Designing a nanobody against immunity protein 53

The target is immunity protein 53 of a polymorphic toxin system, or possibly one domain of it. The binder is a 113-residue nanobody.

Target sequence: MWTPISLTELKEWISRGESKLDDEPLNFWNLIKIAPQKWKEKEYGDEGGGFWVVAVFGNTVVFYNDIEDGFNTSPYTAYGQISEYASEQAELDWIVERLYNSLKRNAQL

Starting nanobody: QVQLQESGGGLVQPGGSLRLSCAASGTDFSISRMGWYRQAPGKERELVASIGPRGYTKYAESVEGRFTISRDNVKNTLYLQMNSLKPEDTAMYYCRDERTGSWGQGTQVTVSS

The two are predicted to dock like this:
């Protein structure tokens, strides 16, 4: 009965999260986002042909876990491979704000 | 505030069946992953089954094939159909909203001859 999230449905979730972002984190998001791509993930990714990666920021990807129904982050070392299964039910704005705030803290050192 | 109320527990003989329910309020049930956990005396609370808002189910190995998790997003209710019950299934069963981290109060299941 479960099916992988469609690109159309994913874009609705992305848009929902984007609508909640203030200007500075939204500008940050616009710099890091990519056209969604399916990347491999070893634990559950094969169930739906991978997970949608929606942003790349340094050594980190933002992906949608359509098994857990939430946006997550993971490190990556090889392009196209999500390194860690993450099970957070986060909306996109939570992820983007968290990454943006981490960037701001590091820039203030 | 999130409120989760379990029901449907009881005393049953080995091989019997029970259906647990968890009524949810104060949460956006339709977007949450929901789970059933259990805790037997002297043991850690363990995941029994979970179900995502889009219907992806996970089961502990010990219950796979015997238990079925389901949800009704109209009634905001989570279910656990428990078939072929064993004495080892005896535990307090808890409903959890995985998105918010909220727990119900629990319902006791006792499997004994």

The site combines the target's N-terminal segment, helical residues Glu9 and Trp13, an acidic stretch from Ile67 to Asp69, Glu47, and a loop bearing Gln89. Residues are numbered sequentially along each chain, not by an antibody scheme. All structures and outcomes here are computed from predicted interfaces rather than measured. Each trial makes substitutions in the best nanobody so far, called the parent sequence.

Trial 1. D28I/R99Y replaces Asp28 in CDR1, which has no steady contact, and Arg99 in CDR3, which packs against target Gln89. It would seem from the prediction that the pair lowers affinity. The variant has no reliable placement on the target, so contacts cannot explain the loss, and the parent sequence stays.

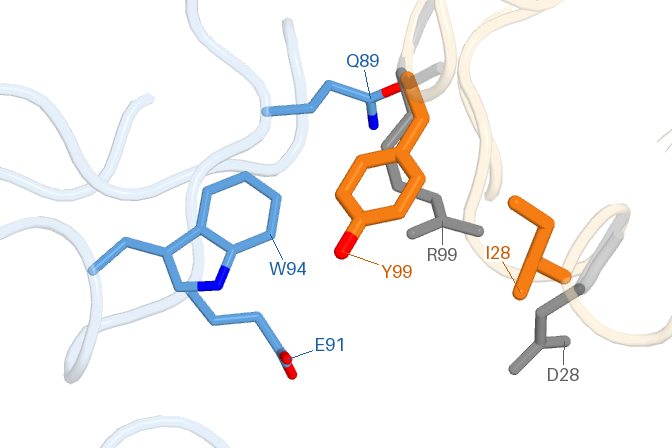
R99Y and D28I overlaid on the parent's pose near target Gln89, Glu91 and Trp94, with old side chains gray, new ones orange and target residues blue. Each close-up shows one of several predicted models, with close polar atoms joined by dashes; the text counts only contacts that most of the models share.

Trial 2. I31L/R99Y/G101K changes Arg99 again, along with Gly101, which has no lasting contact, and Ile31 in CDR1, which packs on target Trp13 and hydrogen-bonds to Gln89 through its backbone. The predicted call is much worse binding. No dependable complex emerges. Both trials so far include R99Y, but neither tests it alone.

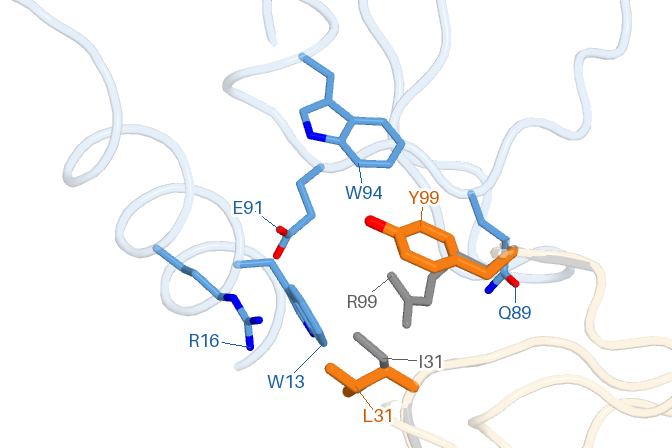
R99Y and I31L overlaid on the parent's pose, with target Trp13, Gln89 and Trp94.

Trial 3. I31S/Y56R alters the binder's contact with target Trp13 and replaces Tyr56 in CDR2, whose ring lies against target Trp2, Glu47 and Ile67. According to the prediction, this variant binds far less well than the parent sequence. Its pose is uncertain. Serine is small and polar and arginine lacks a ring, so nonpolar packing may suffer in both places.

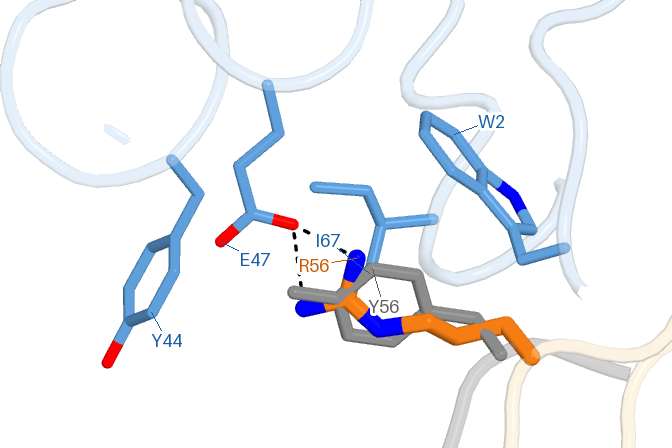
Y56R with target Trp2, Tyr44, Glu47 and Ile67.

Trial 4. I31R/S32T/Y56R revisits the same packing positions and adds Ser32 in CDR1, which only grazes target Gln89. The prediction flags a possible large loss of affinity, with no convincing pose. The target is acidic here, but added positive charge apparently does not make up for the side chains removed.

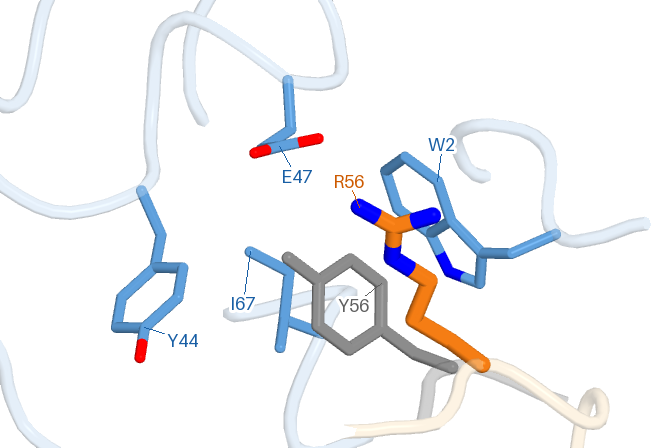
Y56R overlaid on the parent's pose, with target Trp2, Glu47 and Ile67.

Trial 5. S32I/G55A/Y56K/K58R changes Ser32 and, in CDR2, Tyr56, Gly55, which brushes target Trp2, and Lys58, which forms a salt bridge with target Glu68. In the model, these substitutions sharply reduce binding. The nanobody finds no settled position. Arginine preserves the charge at 58, so the missing ring at 56 is a likelier cause, though the effects cannot be separated.

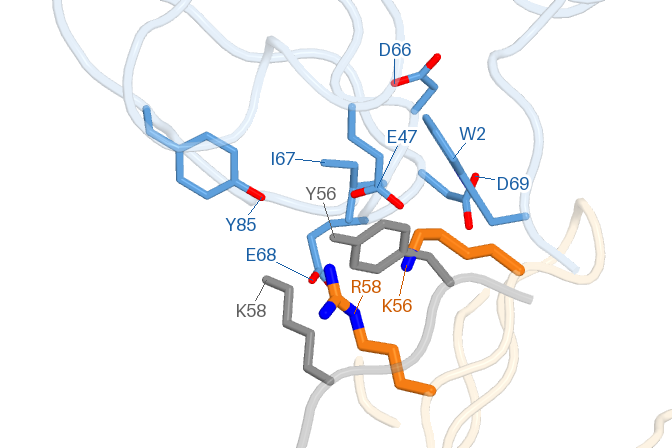
Y56K and K58R with target Trp2, Glu47, Ile67 and Glu68.

Trial 6. R33L/G52D/Y56D/R99Y replaces Tyr56, Arg99, Gly52, which lightly touches target Asp69, and Arg33 in CDR1. Arg33 forms a salt bridge with target Glu68 and hydrogen-bonds to the Ile67 backbone, while its own backbone bonds to Gln89. With these changes made, the parent sequence is expected to remain by far the better binder. No trustworthy pose results. Leucine cannot form the salt bridge, and the new aspartates may be repelled by target Asp69 and Glu47.

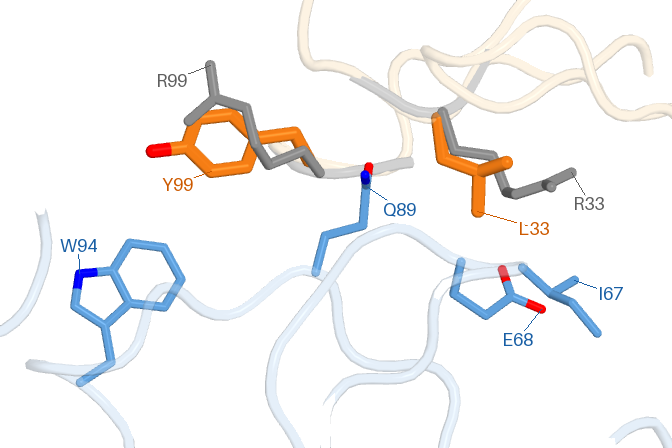
R33L and R99Y overlaid on the parent's pose, with target Ile67, Glu68, Gln89 and Trp94.

Trial 7. S32A/Y56R trims the lightly engaged Ser32 and again replaces the ring beside target Trp2 and Ile67. The pair appears to leave predicted affinity lower, and the pose is unresolved. Since the change at 32 is modest, this is the clearest suggestion yet that arginine is a poor stand-in for Tyr56.

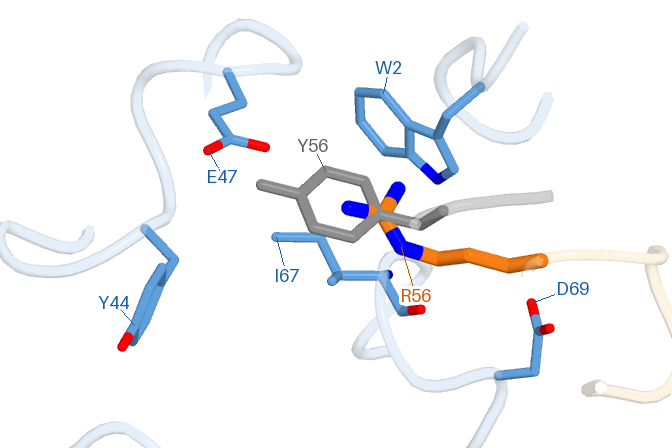
Y56R with target Trp2, Tyr44, Glu47, Ile67 and Asp69.

Trial 8. R33T/P53H replaces Arg33, the partner of target Glu68, and Pro53 in CDR2, which packs on target Asp69. The computed verdict is much worse binding. The variant cannot be placed with confidence. Threonine is short and uncharged, making loss of the salt bridge a plausible cause, although the histidine may also fit badly. The starting nanobody remains the parent sequence.

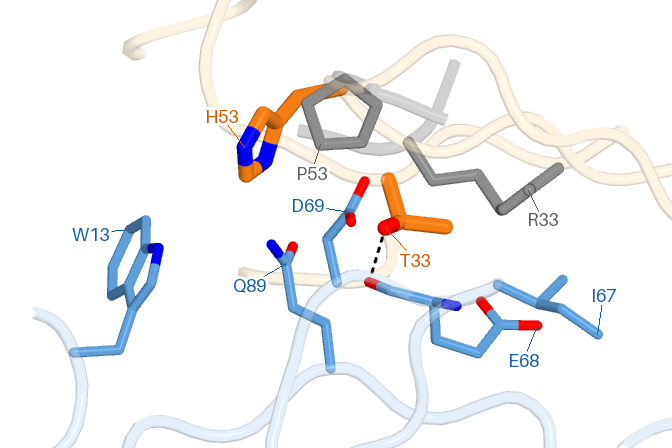
R33T and P53H with target Trp13, Glu68, Asp69 and Gln89.

Trial 9. D28I/P53I/E98N/R99Y changes the noncontacting Asp28, Pro53 beside target Asp69, and the CDR3 residues Glu98 and Arg99, which respectively graze and pack on target Gln89. According to the prediction, the variant binds far better, and it becomes the parent sequence. Tyr99 packs on target Gln89, Glu91 and Trp94, hydrogen-bonds to Glu91, and bonds to Gln89 through its backbone. Ile53 keeps the packing on Asp69 and adds a backbone hydrogen bond to it, plausibly because isoleucine has the amide hydrogen that proline lacks. Binder Arg33 now also packs on Glu68, while Asn98 touches the target only lightly and Ile28 has no steady contact. D28I/R99Y fared poorly in trial 1, so the difference lies with P53I, E98N or both. Tyrosine's broader contact seems to depend on its context.

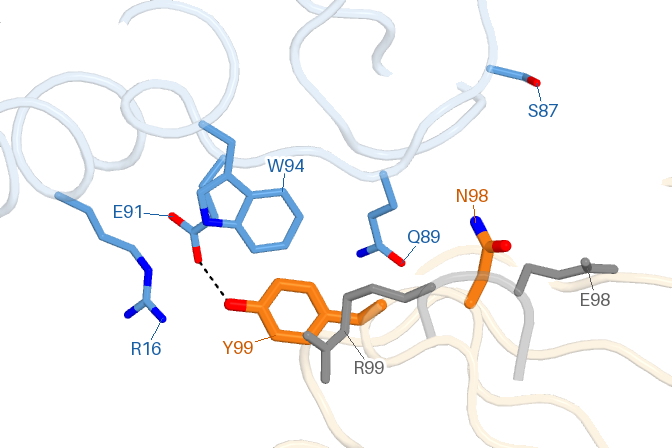
R99Y and E98N with target Ser87, Gln89, Glu91 and Trp94.

Trial 10. I31L/T57I/N98A changes Ile31 on target Trp13, Thr57 in CDR2, which has no steady contact, and Asn98, which skims target Ser87 and Gln89. The prediction flags a possible gain in affinity, and all three substitutions are carried forward. Leu31 keeps the contacts of isoleucine, Ile57 stays off the target, and Ala98 just reaches Gln89. Binder Arg33 trades its hydrogen bond to the Ile67 backbone for bonds to the backbones of target Glu68 and Ser87. That rearrangement may help, but it cannot be assigned to one substitution.

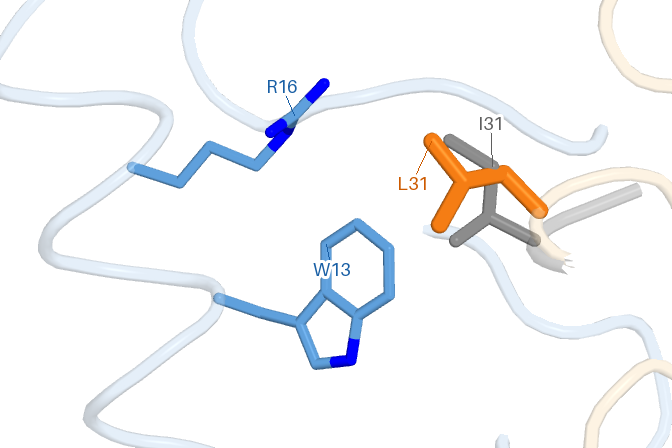
I31L with target Trp13 and Arg16.

Trial 11. R33L/Y56I/Y99K replaces three well-connected residues: Arg33 at target Glu68, Tyr99 against target Gln89, Glu91 and Trp94, and Tyr56, which now hydrogen-bonds to target Glu47 as well as packing. The modelled effect is a steep reduction in binding, with no reliable pose. Removing a salt bridge and both tyrosine rings probably takes away too much of the interface.

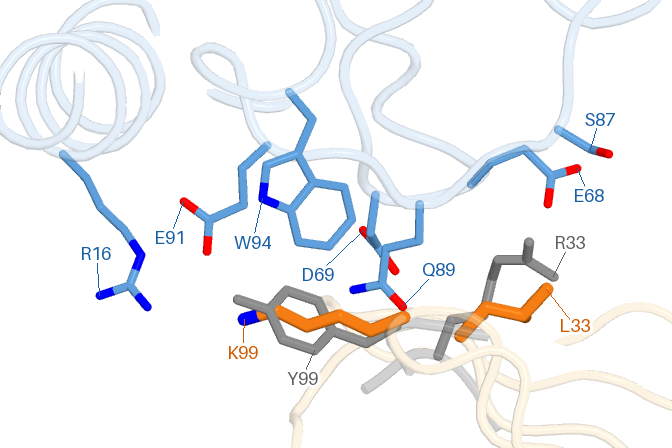
R33L and Y99K overlaid on the parent's pose, with target Glu68, Ser87, Gln89, Glu91 and Trp94.

Trial 12. L31D/K58R/Y99S changes Leu31 on target Trp13, Tyr99 on target Trp94, and Lys58, which now packs on target Tyr44 and hydrogen-bonds to Tyr85 besides pairing with Glu68. If these substitutions are made, the parent sequence is predicted to be much the stronger binder. The complex is poorly defined. Aspartate and serine are probably too small and polar to cover the tryptophans, and their effect obscures that of K58R.

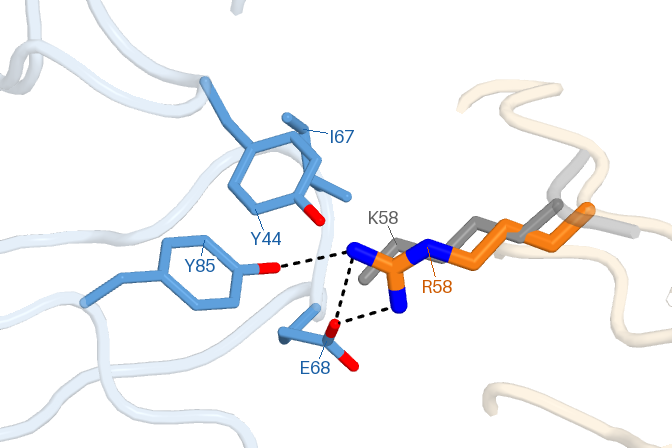
K58R with target Tyr44, Ile67, Glu68 and Tyr85.

Trial 13. S32H/K58E/A98S reverses the charge of Lys58, partner of target Glu68, and enlarges Ser32 and Ala98, both at the edge of target Gln89. Predicted affinity would seem to fall a long way, and no credible pose remains. A glutamate facing Glu68 would turn attraction into repulsion, which is the simplest explanation, though it is not tested alone.

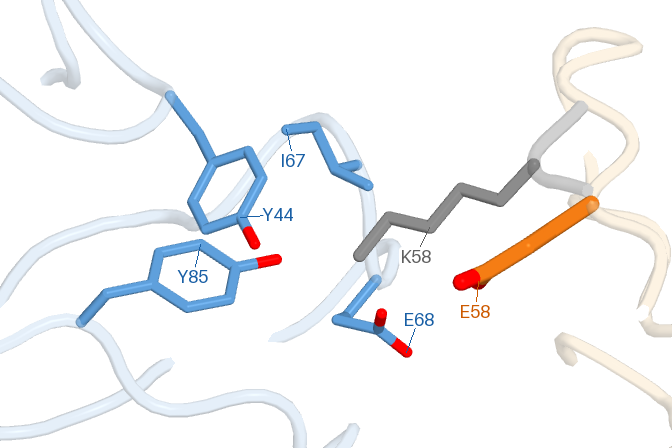
K58E with target Tyr44, Ile67, Glu68 and Tyr85.

Trial 14. I28E/G101K changes a CDR1 residue and a CDR3 residue that have no steady contact with the target. The predicted call is better binding, and the variant becomes the parent sequence. Glu28 remains free of the target, whereas Lys101 packs on target Glu88 and forms a salt bridge with it, despite lying near the like-charged target Arg98. The new ion pair is the likelier source of the gain, although Glu28 could contribute indirectly. G101K also appeared in trial 2, so it evidently cannot rescue every background.

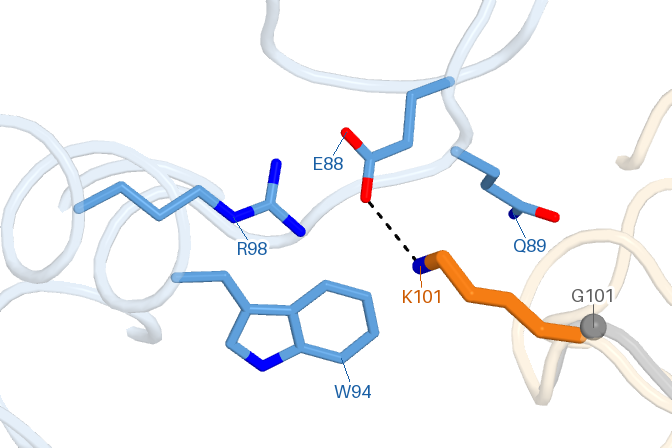
G101K with target Glu88, Gln89, Trp94 and Arg98.

Trial 15. R54K/Y56P/Y99F replaces Tyr56, Tyr99, which now hydrogen-bonds to target Arg16 as well as Glu91, and Arg54 in CDR2. Arg54 forms a salt bridge with target Glu9, packs on Ile5 and hydrogen-bonds to the backbones of Thr3 and Pro4. According to the prediction, the variant binds far more weakly than the parent sequence. It has no well-supported pose. Lysine offers fewer hydrogen-bond donors than arginine, phenylalanine lacks the hydroxyl, and proline removes an aromatic ring and constrains the backbone. Any of these could matter.

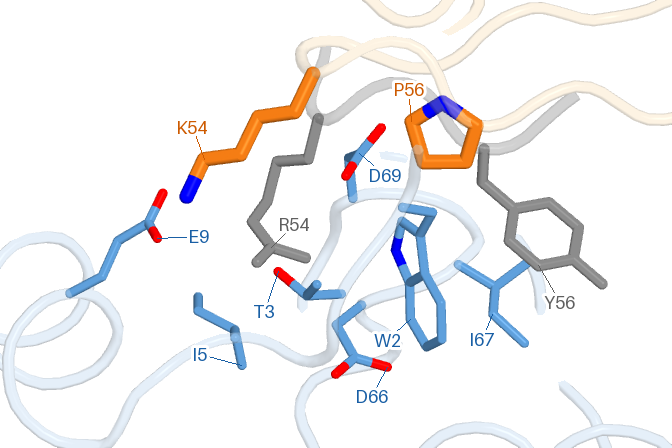
R54K and Y56P overlaid on the parent's pose, with target Trp2, Thr3, Ile5, Glu9 and Ile67.

Trial 16. R33Q/I53N/A98H changes Arg33 at target Glu68, Ala98 at the edge of target Gln89, and Ile53, which now packs on target Trp13 as well as Asp69. The prediction flags a possible large loss of affinity. The placement is again uncertain. Glutamine can hydrogen-bond but carries no charge, and asparagine is probably a poor partner for the tryptophan. The parent sequence is retained.

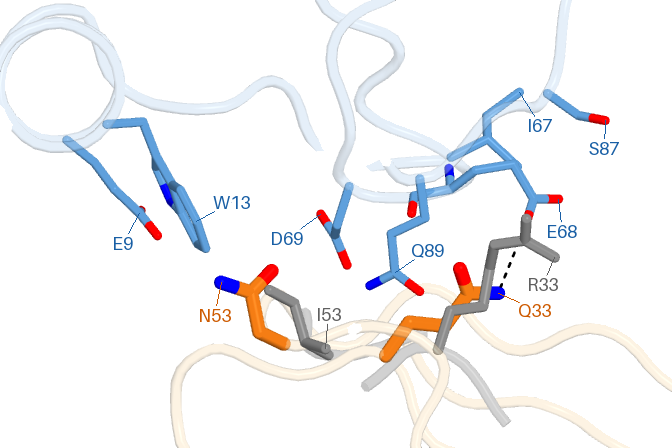
R33Q and I53N with target Trp13, Glu68, Asp69 and Gln89.

The best design is the trial 14 variant, which differs from the start by D28E/I31L/P53I/T57I/E98A/R99Y/G101K. It is predicted to bind far better than the starting nanobody, with a confidently modelled interface.

Final nanobody: QVQLQESGGGLVQPGGSLRLSCAASGTEFSLSRMGWYRQAPGKERELVASIGIRGYIKYAESVEGRFTISRDNVKNTLYLQMNSLKPEDTAMYYCRDAYTKSWGQGTQVTVSS

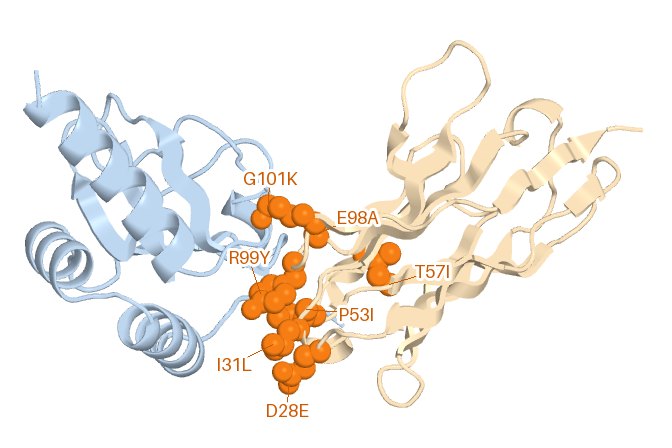
The final complex, with the target pale blue, the binder pale orange and side chains that differ from the start as orange spheres.

For this target, the predictions favor positive side chains placed against particular glutamates: binder Arg33 and Lys58 at target Glu68, Arg54 at Glu9, and Lys101 at Glu88. They also favor nonpolar cover for the target's tryptophans. Leucine or isoleucine at binder position 31 and isoleucine at 53 suit Trp13, with the backbone at 53 also bonding to Asp69. Tyrosines at 56 and 99 pack on Trp2 and Trp94 and hydrogen-bond to nearby charged residues, although Tyr99 appears in a better design only once positions 53 and 98 have changed too. Binder backbone at 31, 33 and 99 holds target Gln89.

The predictions disfavor losing the charge at 33, reversing it at 58, putting polar or charged residues at 31, and replacing either tyrosine once it is in place. Because every trial changes several residues, these preferences are inferred from combinations rather than established one position at a time.